A glycine near the end of a helix, with no side chain to shield its backbone, marks this site on ribonuclease VapC from Alphaproteobacteria. The binder is a nanobody, numbered sequentially along its chain. Every structure and binding outcome here comes from a model, and none is measured.

Target: MIVIDTSAIMAILLDEPEADRCIAAIAGSDILLMSAGTLAETLIVADRRAVGTEAATLIDGLGVEVVPVTPEDARRVAAAYTQWGKGLHPAALNFGDCFGYALARERDCPLLFIGEDFARTDIVSAA

Starting nanobody: EVQLVESGGGLVQAGGSLRLSCVASGITISGHLMAWYRQPPGNERDWVATISDKNTNYADSVKGRFTVSRDNAKNTLYLQMNSLEPEDTATYYCWDFNSIIWGQGTLVTVSS

Predicted complex (target, then binder):
Amino acid sequence: MIVIDTSAIMAILLDEPEADRCIAAIAGSDILLMSAGTLAETLIVADRRAVGTEAATLIDGLGVEVVPVTPEDARRVAAAYTQWGKGLHPAALNFGDCFGYALARERDCPLLFIGEDFARTDIVSAA
Amino acid sequence: EVQLVESGGGLVQAGGSLRLSCVASGITISGHLMAWYRQPPGNERDWVATISDKNTNYADSVKGRFTVSRDNAKNTLYLQMNSLEPEDTATYYCWDFNSIIWGQGTLVTVSS
């Protein structure tokens, strides 16, 4: 079981150097999770890169379980920002990052991400 | 050089069955993350099923009726389609996530 961050989807879409690691982590996992908040961020980011249709197609084909954001989940996201957020901690998580972080912590599973920000938190990397 | 070629499409009556094949050349698909998509006439491509070494996943609309499988020795991906309905009418494509390529598609027409 792993949670997928926007950065992993974008790496695959744009065929970045990390794409093969992301695909391998996905192929090696039995259950793929994505917060509805992360899905929204991913579609917005991909659309701004003119690959929005490609992103939607990719995410569908991964067979991810999209987890709704309940009021309780929103509180977990806010707590994650207070602990790791930009201007508060060197990890400098932004609003969007906190959805994936909070879900991965709540489900006690690794997060699939690219970059430095999450690496400065206590989250376990899926790649 | 690298190709995915789908076959097995055709005309079938509602309630019937078909098996689609996707033969890969120029790559080895063992261990790859692969999927079937379909494009109904005049619509966008819809996800159908995904296979990895660990798991298979299905769209809700085909769950229980369709089965994705892979034969690594033949370098071939399969889609077994049972209890076909007119809304299953589409061009079916295979997709390889690892090499980022589509097949050419095979047309399935389900008549009532």

That glycine is the target's Gly61. The binder's Tyr37 and Thr50 hydrogen-bond to its backbone, and its Trp47 and Phe97 rest against it. Each step makes substitutions in the incumbent, the best design so far. Substituted residues are always the binder's, and the residues they touch are the target's.

What follows from p.Asn57Phe with p.Phe97Gly? Asn57, in CDR2, grazes Leu62 and Gly63, while Phe97, in CDR3, lies against Leu58, Gly61 and Leu62.

Result: A large predicted loss. The model cannot place the variant reliably, so its contacts are unknown. Glycine probably leaves the target's leucines uncovered, though either substitution could contribute.

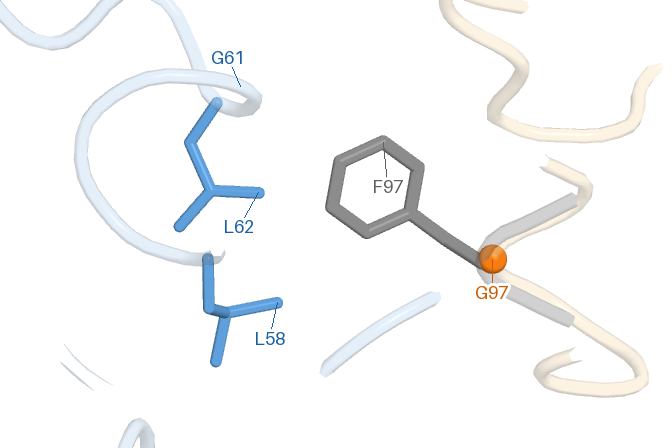
p.Phe97Gly overlaid on the incumbent's pose near target Leu58, Gly61 and Leu62, with the old side chain gray, the new orange and target residues blue. Only one of the repeated predictions is pictured each time, with dashes for its possible hydrogen bonds; the description keeps to bonds found in a majority of the models.

How does p.Asn55Glu with p.Ile100Leu fare? Asn55, in CDR2, hydrogen-bonds to the backbone of Asp30, and Ile100, in CDR3, touches Asp15.

Result: The pair ranks far worse, with no dependable pose. Glutamate may give up the hydrogen bond while bringing negative charge toward Asp30.

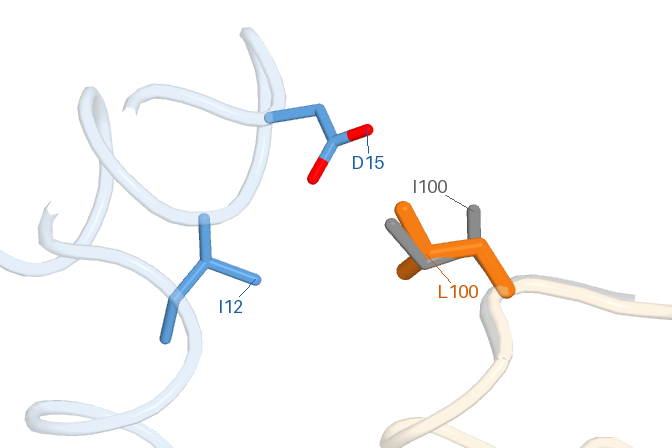
p.Ile100Leu overlaid on the incumbent's pose near target Ile12 and Asp15.

What do two tyrosines, p.Asn57Tyr and p.Phe97Tyr, do? Asn57 only brushes the target, whereas Phe97 covers Leu58 and Leu62.

Result: They are predicted to impair binding, and the pose is uncertain. Position 97 keeps its ring, but the added hydroxyl may suit the leucines poorly.

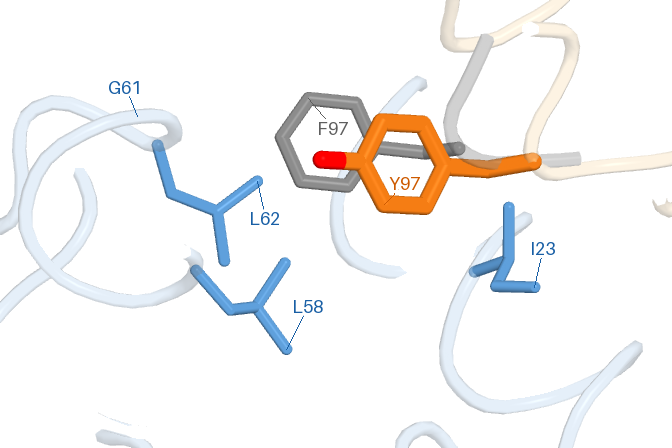
p.Phe97Tyr with target Ile23, Leu58, Gly61 and Leu62.

How does p.Lys54His with p.Phe97Leu compare? Lys54, in CDR2, leans on Gly28, and Phe97 sits on the leucine patch.

Result: The variant comes out behind in the prediction and has no trustworthy pose. Leucine is hydrophobic but may cover less surface than the ring; the histidine's share is unknown.

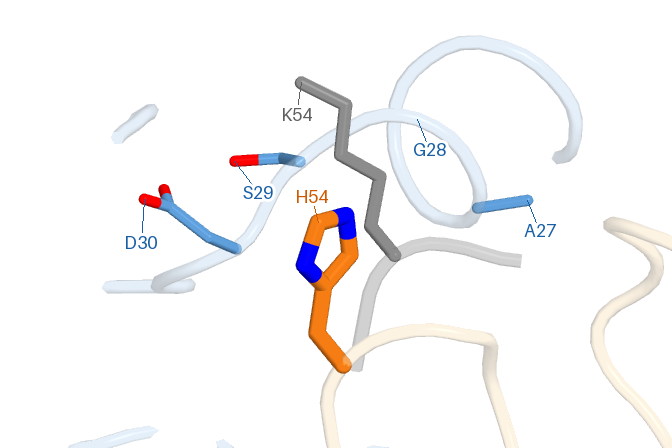
p.Lys54His with target Ala27, Gly28, Ser29 and Asp30.

What happens with p.Thr50Ser and p.Asn98Asp? Thr50, in CDR2, touches Gly61 and bonds to its backbone, while Asn98, in CDR3, contacts Ile23.

Result: These modest changes bring a large predicted loss and an unsettled pose. Serine lacks a methyl group that may steady the contact, and aspartate would put a charge against a hydrophobic residue.

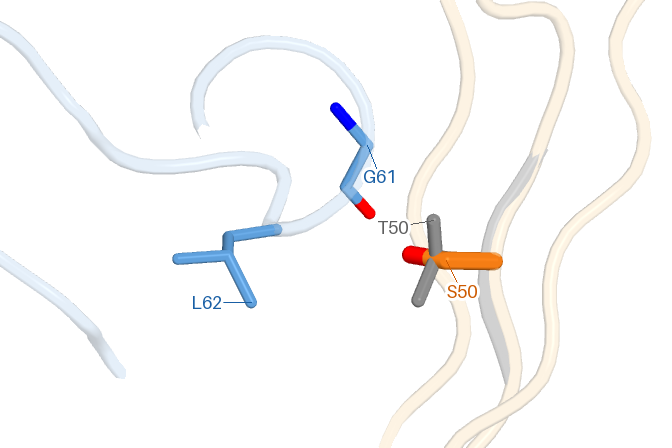
p.Thr50Ser overlaid on the incumbent's pose near target Gly61 and Leu62.

Where does p.Leu33His with p.Phe97Tyr lead? Leu33, in CDR1, skims Ile26, Ala27 and Leu62, the last of which Phe97 also touches.

Result: The design ranks far worse and cannot be placed with confidence. Tyrosine at 97 again appears in a losing pair, which suggests a cost without isolating it.

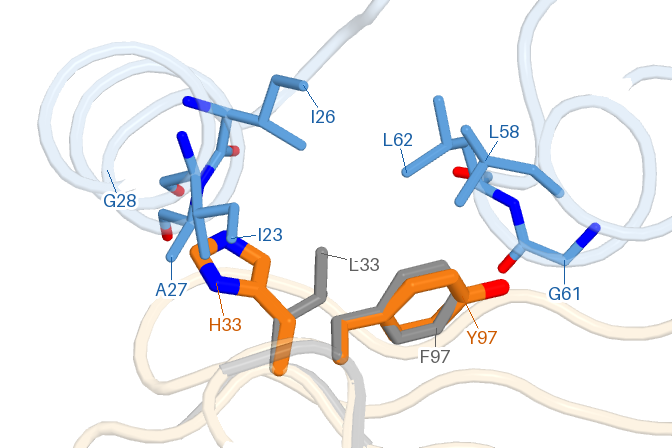
p.Leu33His and p.Phe97Tyr overlaid on the incumbent's pose near target Ile23, Ile26, Ala27, Leu58 and Leu62.

What about two positive charges in CDR2, p.Ser52Arg and p.Asn55Lys? Ser52 rests on Ala27, and Asn55 bonds to the backbone of Asp30.

Result: The combination is predicted to be harmful, with no clear pose. Positive charge might suit Asp30, but these long side chains may not fit so close to the target.

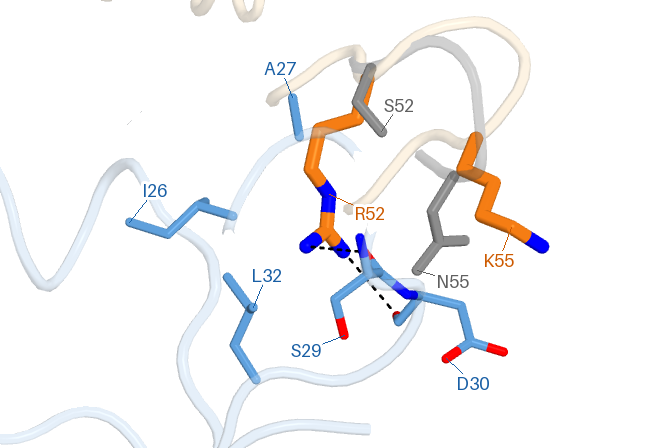
p.Ser52Arg and p.Asn55Lys with target Ile26, Ala27, Ser29, Asp30 and Leu32.

How does p.Asn57Tyr behave alongside p.Phe97Lys? The asparagine lightly meets Leu62 and Gly63, and the phenylalanine lies across Leu58, Gly61 and Leu62.

Result: The variant falls far behind in the prediction, its placement unresolved. Burying a charged amine among leucines is a plausible cost.

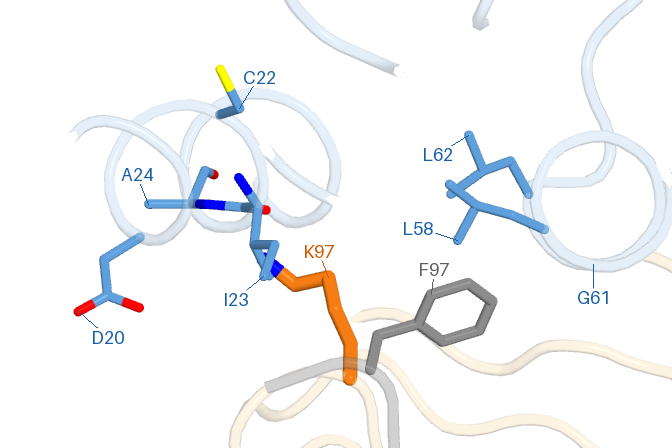
p.Phe97Lys overlaid on the incumbent's pose near target Asp20, Ile23, Leu58, Gly61 and Leu62.

What comes of p.Leu33Arg with p.Asn55Leu? Leu33 makes slight contact with Ile26, Ala27 and Leu62, while Asn55 bonds to the backbone of Asp30.

Result: A large predicted loss, without a reliable pose. Leucine's side chain cannot hydrogen-bond, which may matter beside Asp30. The arginine's own effect cannot be read from this pair.

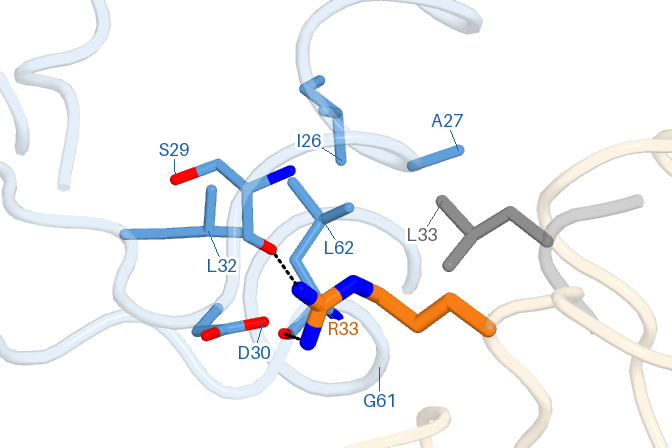
p.Leu33Arg with target Ile26, Ser29, Asp30, Leu32 and Leu62.

How do p.Ser52Gln and p.Ile100Glu perform? Ser52 touches Ala27, and Ile100 touches Asp15.

Result: Together they are predicted to impair binding severely, and the pose is doubtful. Glutamate may be repelled by Asp15, and glutamine may crowd the serine's space.

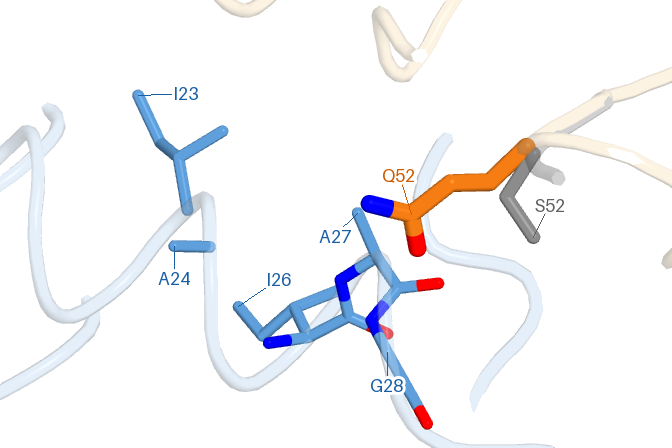
p.Ser52Gln overlaid on the incumbent's pose near target Ile23, Ala24, Ile26, Ala27 and Gly28.

What is the effect of p.Phe97Asn with p.Asn98Gln? These CDR3 neighbors contact the leucine patch and Ile23, respectively.

Result: The variant ranks far worse, with no convincing placement. A small polar amide is probably a poor replacement for a ring on this hydrophobic surface.

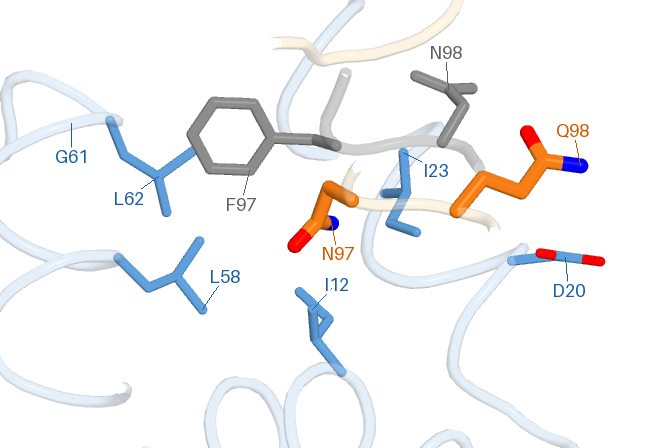
p.Phe97Asn and p.Asn98Gln with target Ile12, Ile23, Leu58, Gly61 and Leu62.

How does CDR2 respond to p.Thr50Gly and p.Asn55His? Both original residues hydrogen-bond to target backbone, Thr50 at Gly61 and Asn55 at Asp30.

Result: The predicted loss is large and the pose undetermined. Glycine has no hydroxyl to offer, and histidine may be too bulky to keep the asparagine's geometry.

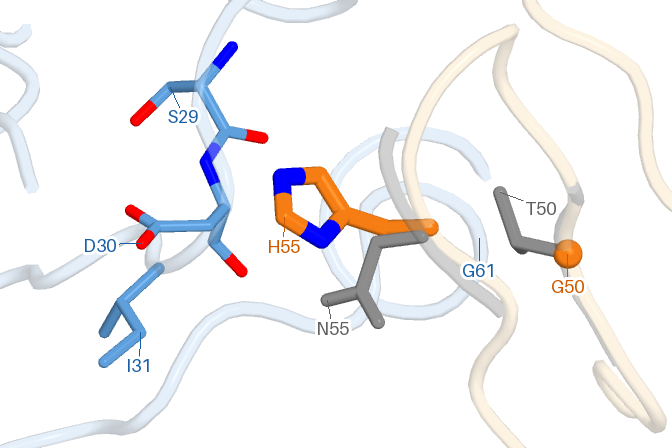
p.Thr50Gly and p.Asn55His overlaid on the incumbent's pose near target Ser29, Asp30, Ile31 and Gly61.

What does p.Ser52Gly with p.Asn55Glu do? Ser52 meets Ala27, and Asn55 engages the backbone of Asp30.

Result: This design comes out far behind in the prediction, again without a firm pose. Glutamate may clash with Asp30's charge, while glycine may loosen the loop.

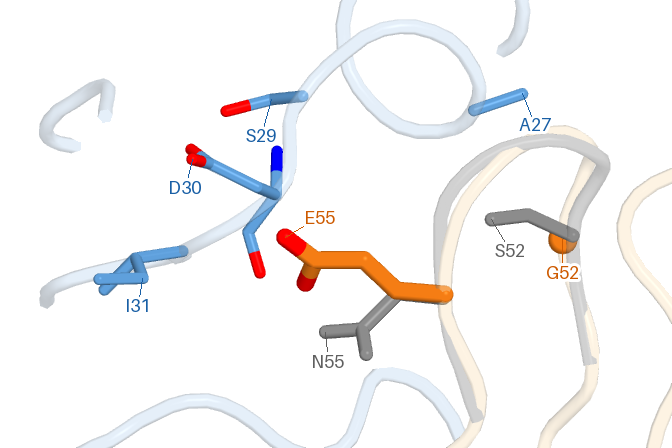
p.Ser52Gly and p.Asn55Glu overlaid on the incumbent's pose near target Ala27, Ser29, Asp30 and Ile31.

How do the aromatic substitutions p.Leu33Phe and p.Ser52Tyr fare? Leu33 grazes Ile26, Ala27 and Leu62, and Ser52 also contacts Ala27.

Result: They are predicted to be very harmful, and no credible pose emerges. Two rings may overfill the space beside the same helix.

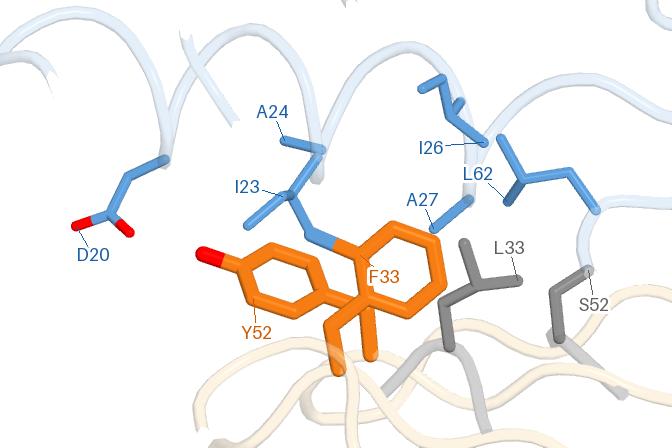
p.Leu33Phe and p.Ser52Tyr with target Ile23, Ala24, Ile26, Ala27 and Leu62.

What follows from p.Asn55Ser with p.Ile100Arg? Asn55 bonds to the backbone of Asp30, and Ile100 lies against Asp15.

Result: A large predicted gain makes this the incumbent, and both substitutions carry forward. Arg100 forms salt bridges with Asp15 and Asp20 and rests against Asp15 and Ile23. Ser55 only brushes Asp30, and the binder's Ser52 largely lets go of Ala27. Charge pairing is a likely contributor, though neither substitution is tried alone. The asparagine's hydrogen bond appears dispensable, so earlier losses at 55 may reflect size, charge or the partner substitution.

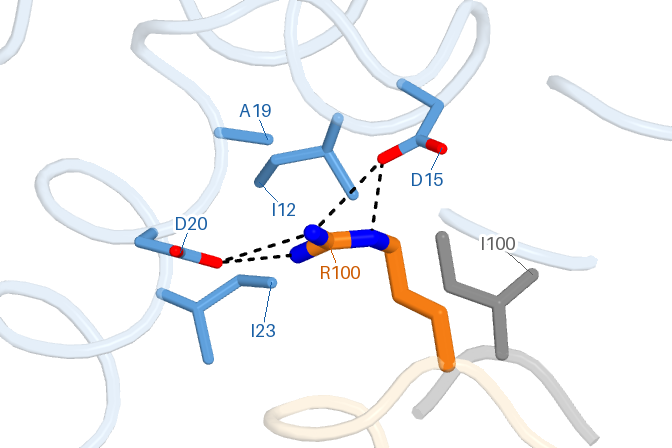
p.Ile100Arg with target Ile12, Asp15, Ala19, Asp20 and Ile23.

How does p.Leu33Arg with p.Ser52Ala compare with this incumbent? Leu33 skims Ile26, Ala27 and Leu62, and Ser52 now hardly reaches Ala27.

Result: The pair is predicted to improve binding, and both substitutions join the incumbent. The pose shifts. Arg33 hydrogen-bonds to the backbone of Ser29, Asp30 and Leu62 and lies against Leu32 and Leu62, while Ala52 touches Asp30. The binder's Ala35 and Tyr37 gain contact with Gly61, Tyr37 through a hydrogen bond too, and its Lys54 stops packing against Gly28, Ser29 and Asp30. Arginine's reach and hydrogen-bond donors probably let it link separate stretches of backbone. It also appears in the losing pair with Leu55, so any benefit seems to depend on its surroundings.

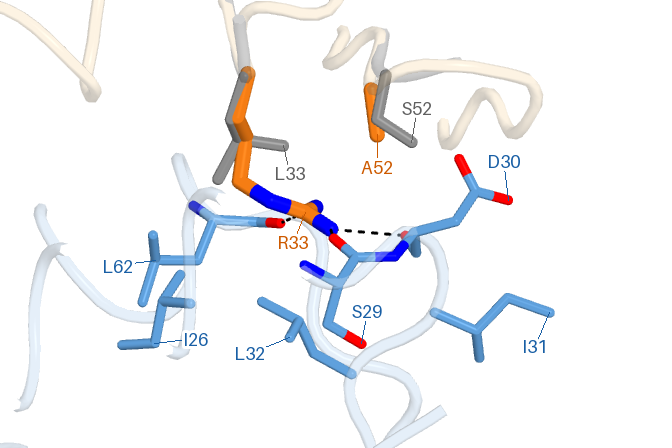
p.Leu33Arg and p.Ser52Ala, with the old binder overlaid on the new pose, near target Ile26, Ser29, Asp30, Ile31, Leu32 and Leu62.

What happens with p.Arg33Tyr and p.Phe97Leu? Arg33 bonds to the backbone of Ser29, Asp30 and Leu62, while Phe97 now contacts Ile12, Ile23, Ile26, Leu58 and Leu62.

Result: The variant ranks far worse, so the incumbent stays. Tyr33 touches Ile26 and Leu62 and keeps the bond to Leu62, but not those to Ser29 and Asp30. Leu97 reaches only Ile23. The binder also loses contacts from Ala35 to Gly61 and from Thr50 to Gly63, along with Trp47's hydrogen bond to Asp60. Arg100 regains salt bridges with Asp15 and Asp20 that the incumbent lacks, yet they apparently cannot offset the lost packing and backbone bonds.

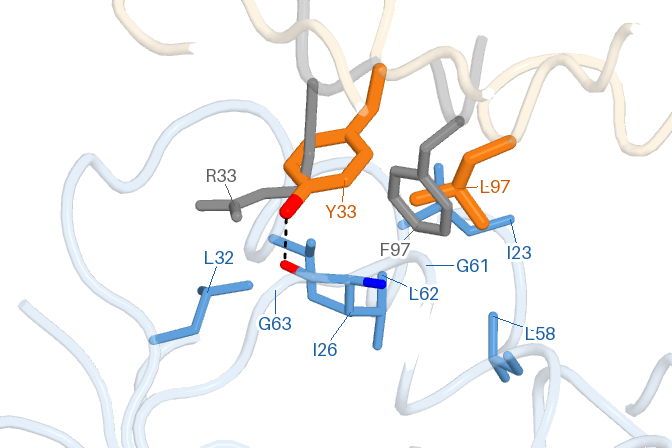
p.Arg33Tyr and p.Phe97Leu with target Ile23, Ile26, Leu32, Leu58, Gly61, Leu62 and Gly63.

The best design overall carries p.Leu33Arg, p.Ser52Ala, p.Asn55Ser and p.Ile100Arg. It ranks far better than the start, and its interface is modelled with confidence.

Final nanobody: EVQLVESGGGLVQAGGSLRLSCVASGITISGHRMAWYRQPPGNERDWVATIADKSTNYADSVKGRFTVSRDNAKNTLYLQMNSLEPEDTATYYCWDFNSRIWGQGTLVTVSS

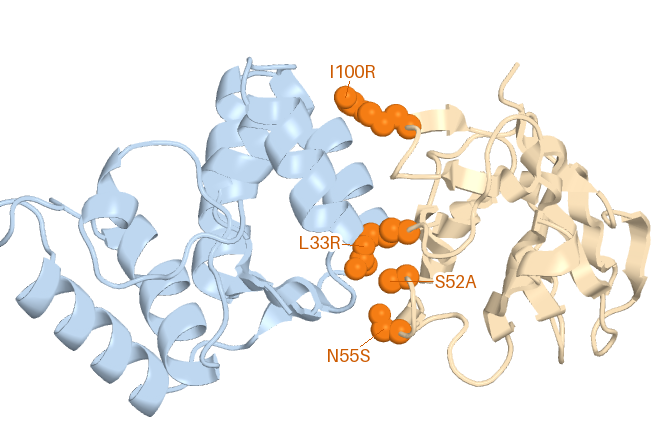
The final complex, with the target pale blue, the binder pale orange and side chains that differ from the start as orange spheres.

The predictions favor a binder that covers the target's hydrophobic patch and hydrogen-bonds to the backbone beside it. Phenylalanine at binder position 97 spans Ile12, Ile23, Ile26, Leu58 and Leu62, and every pair replacing it ranks worse. Around the target's Gly61, the binder's Tyr37, Trp47 and Thr50 supply backbone hydrogen bonds, with its Ala35 and Trp95 adding close packing.

At the target's Ser29 and Asp30, the favored arrangement is arginine at binder position 33 with small residues at 52 and 55. The binder's Ser55 and the backbone of its Asp53 and Lys54 all hydrogen-bond to Asp30. Arginine is also favored at 100, near Asp15 and Asp20, although in the final pose it only rests on Ile23.

Because all substitutions come in pairs, the cautions are inferences. The predictions argue against shrinking Thr50, placing bulky residues or glycine at 52, using large residues at 55, putting acidic residues at 55, 98 or 100, and trading the ring at 97 for anything smaller or more polar.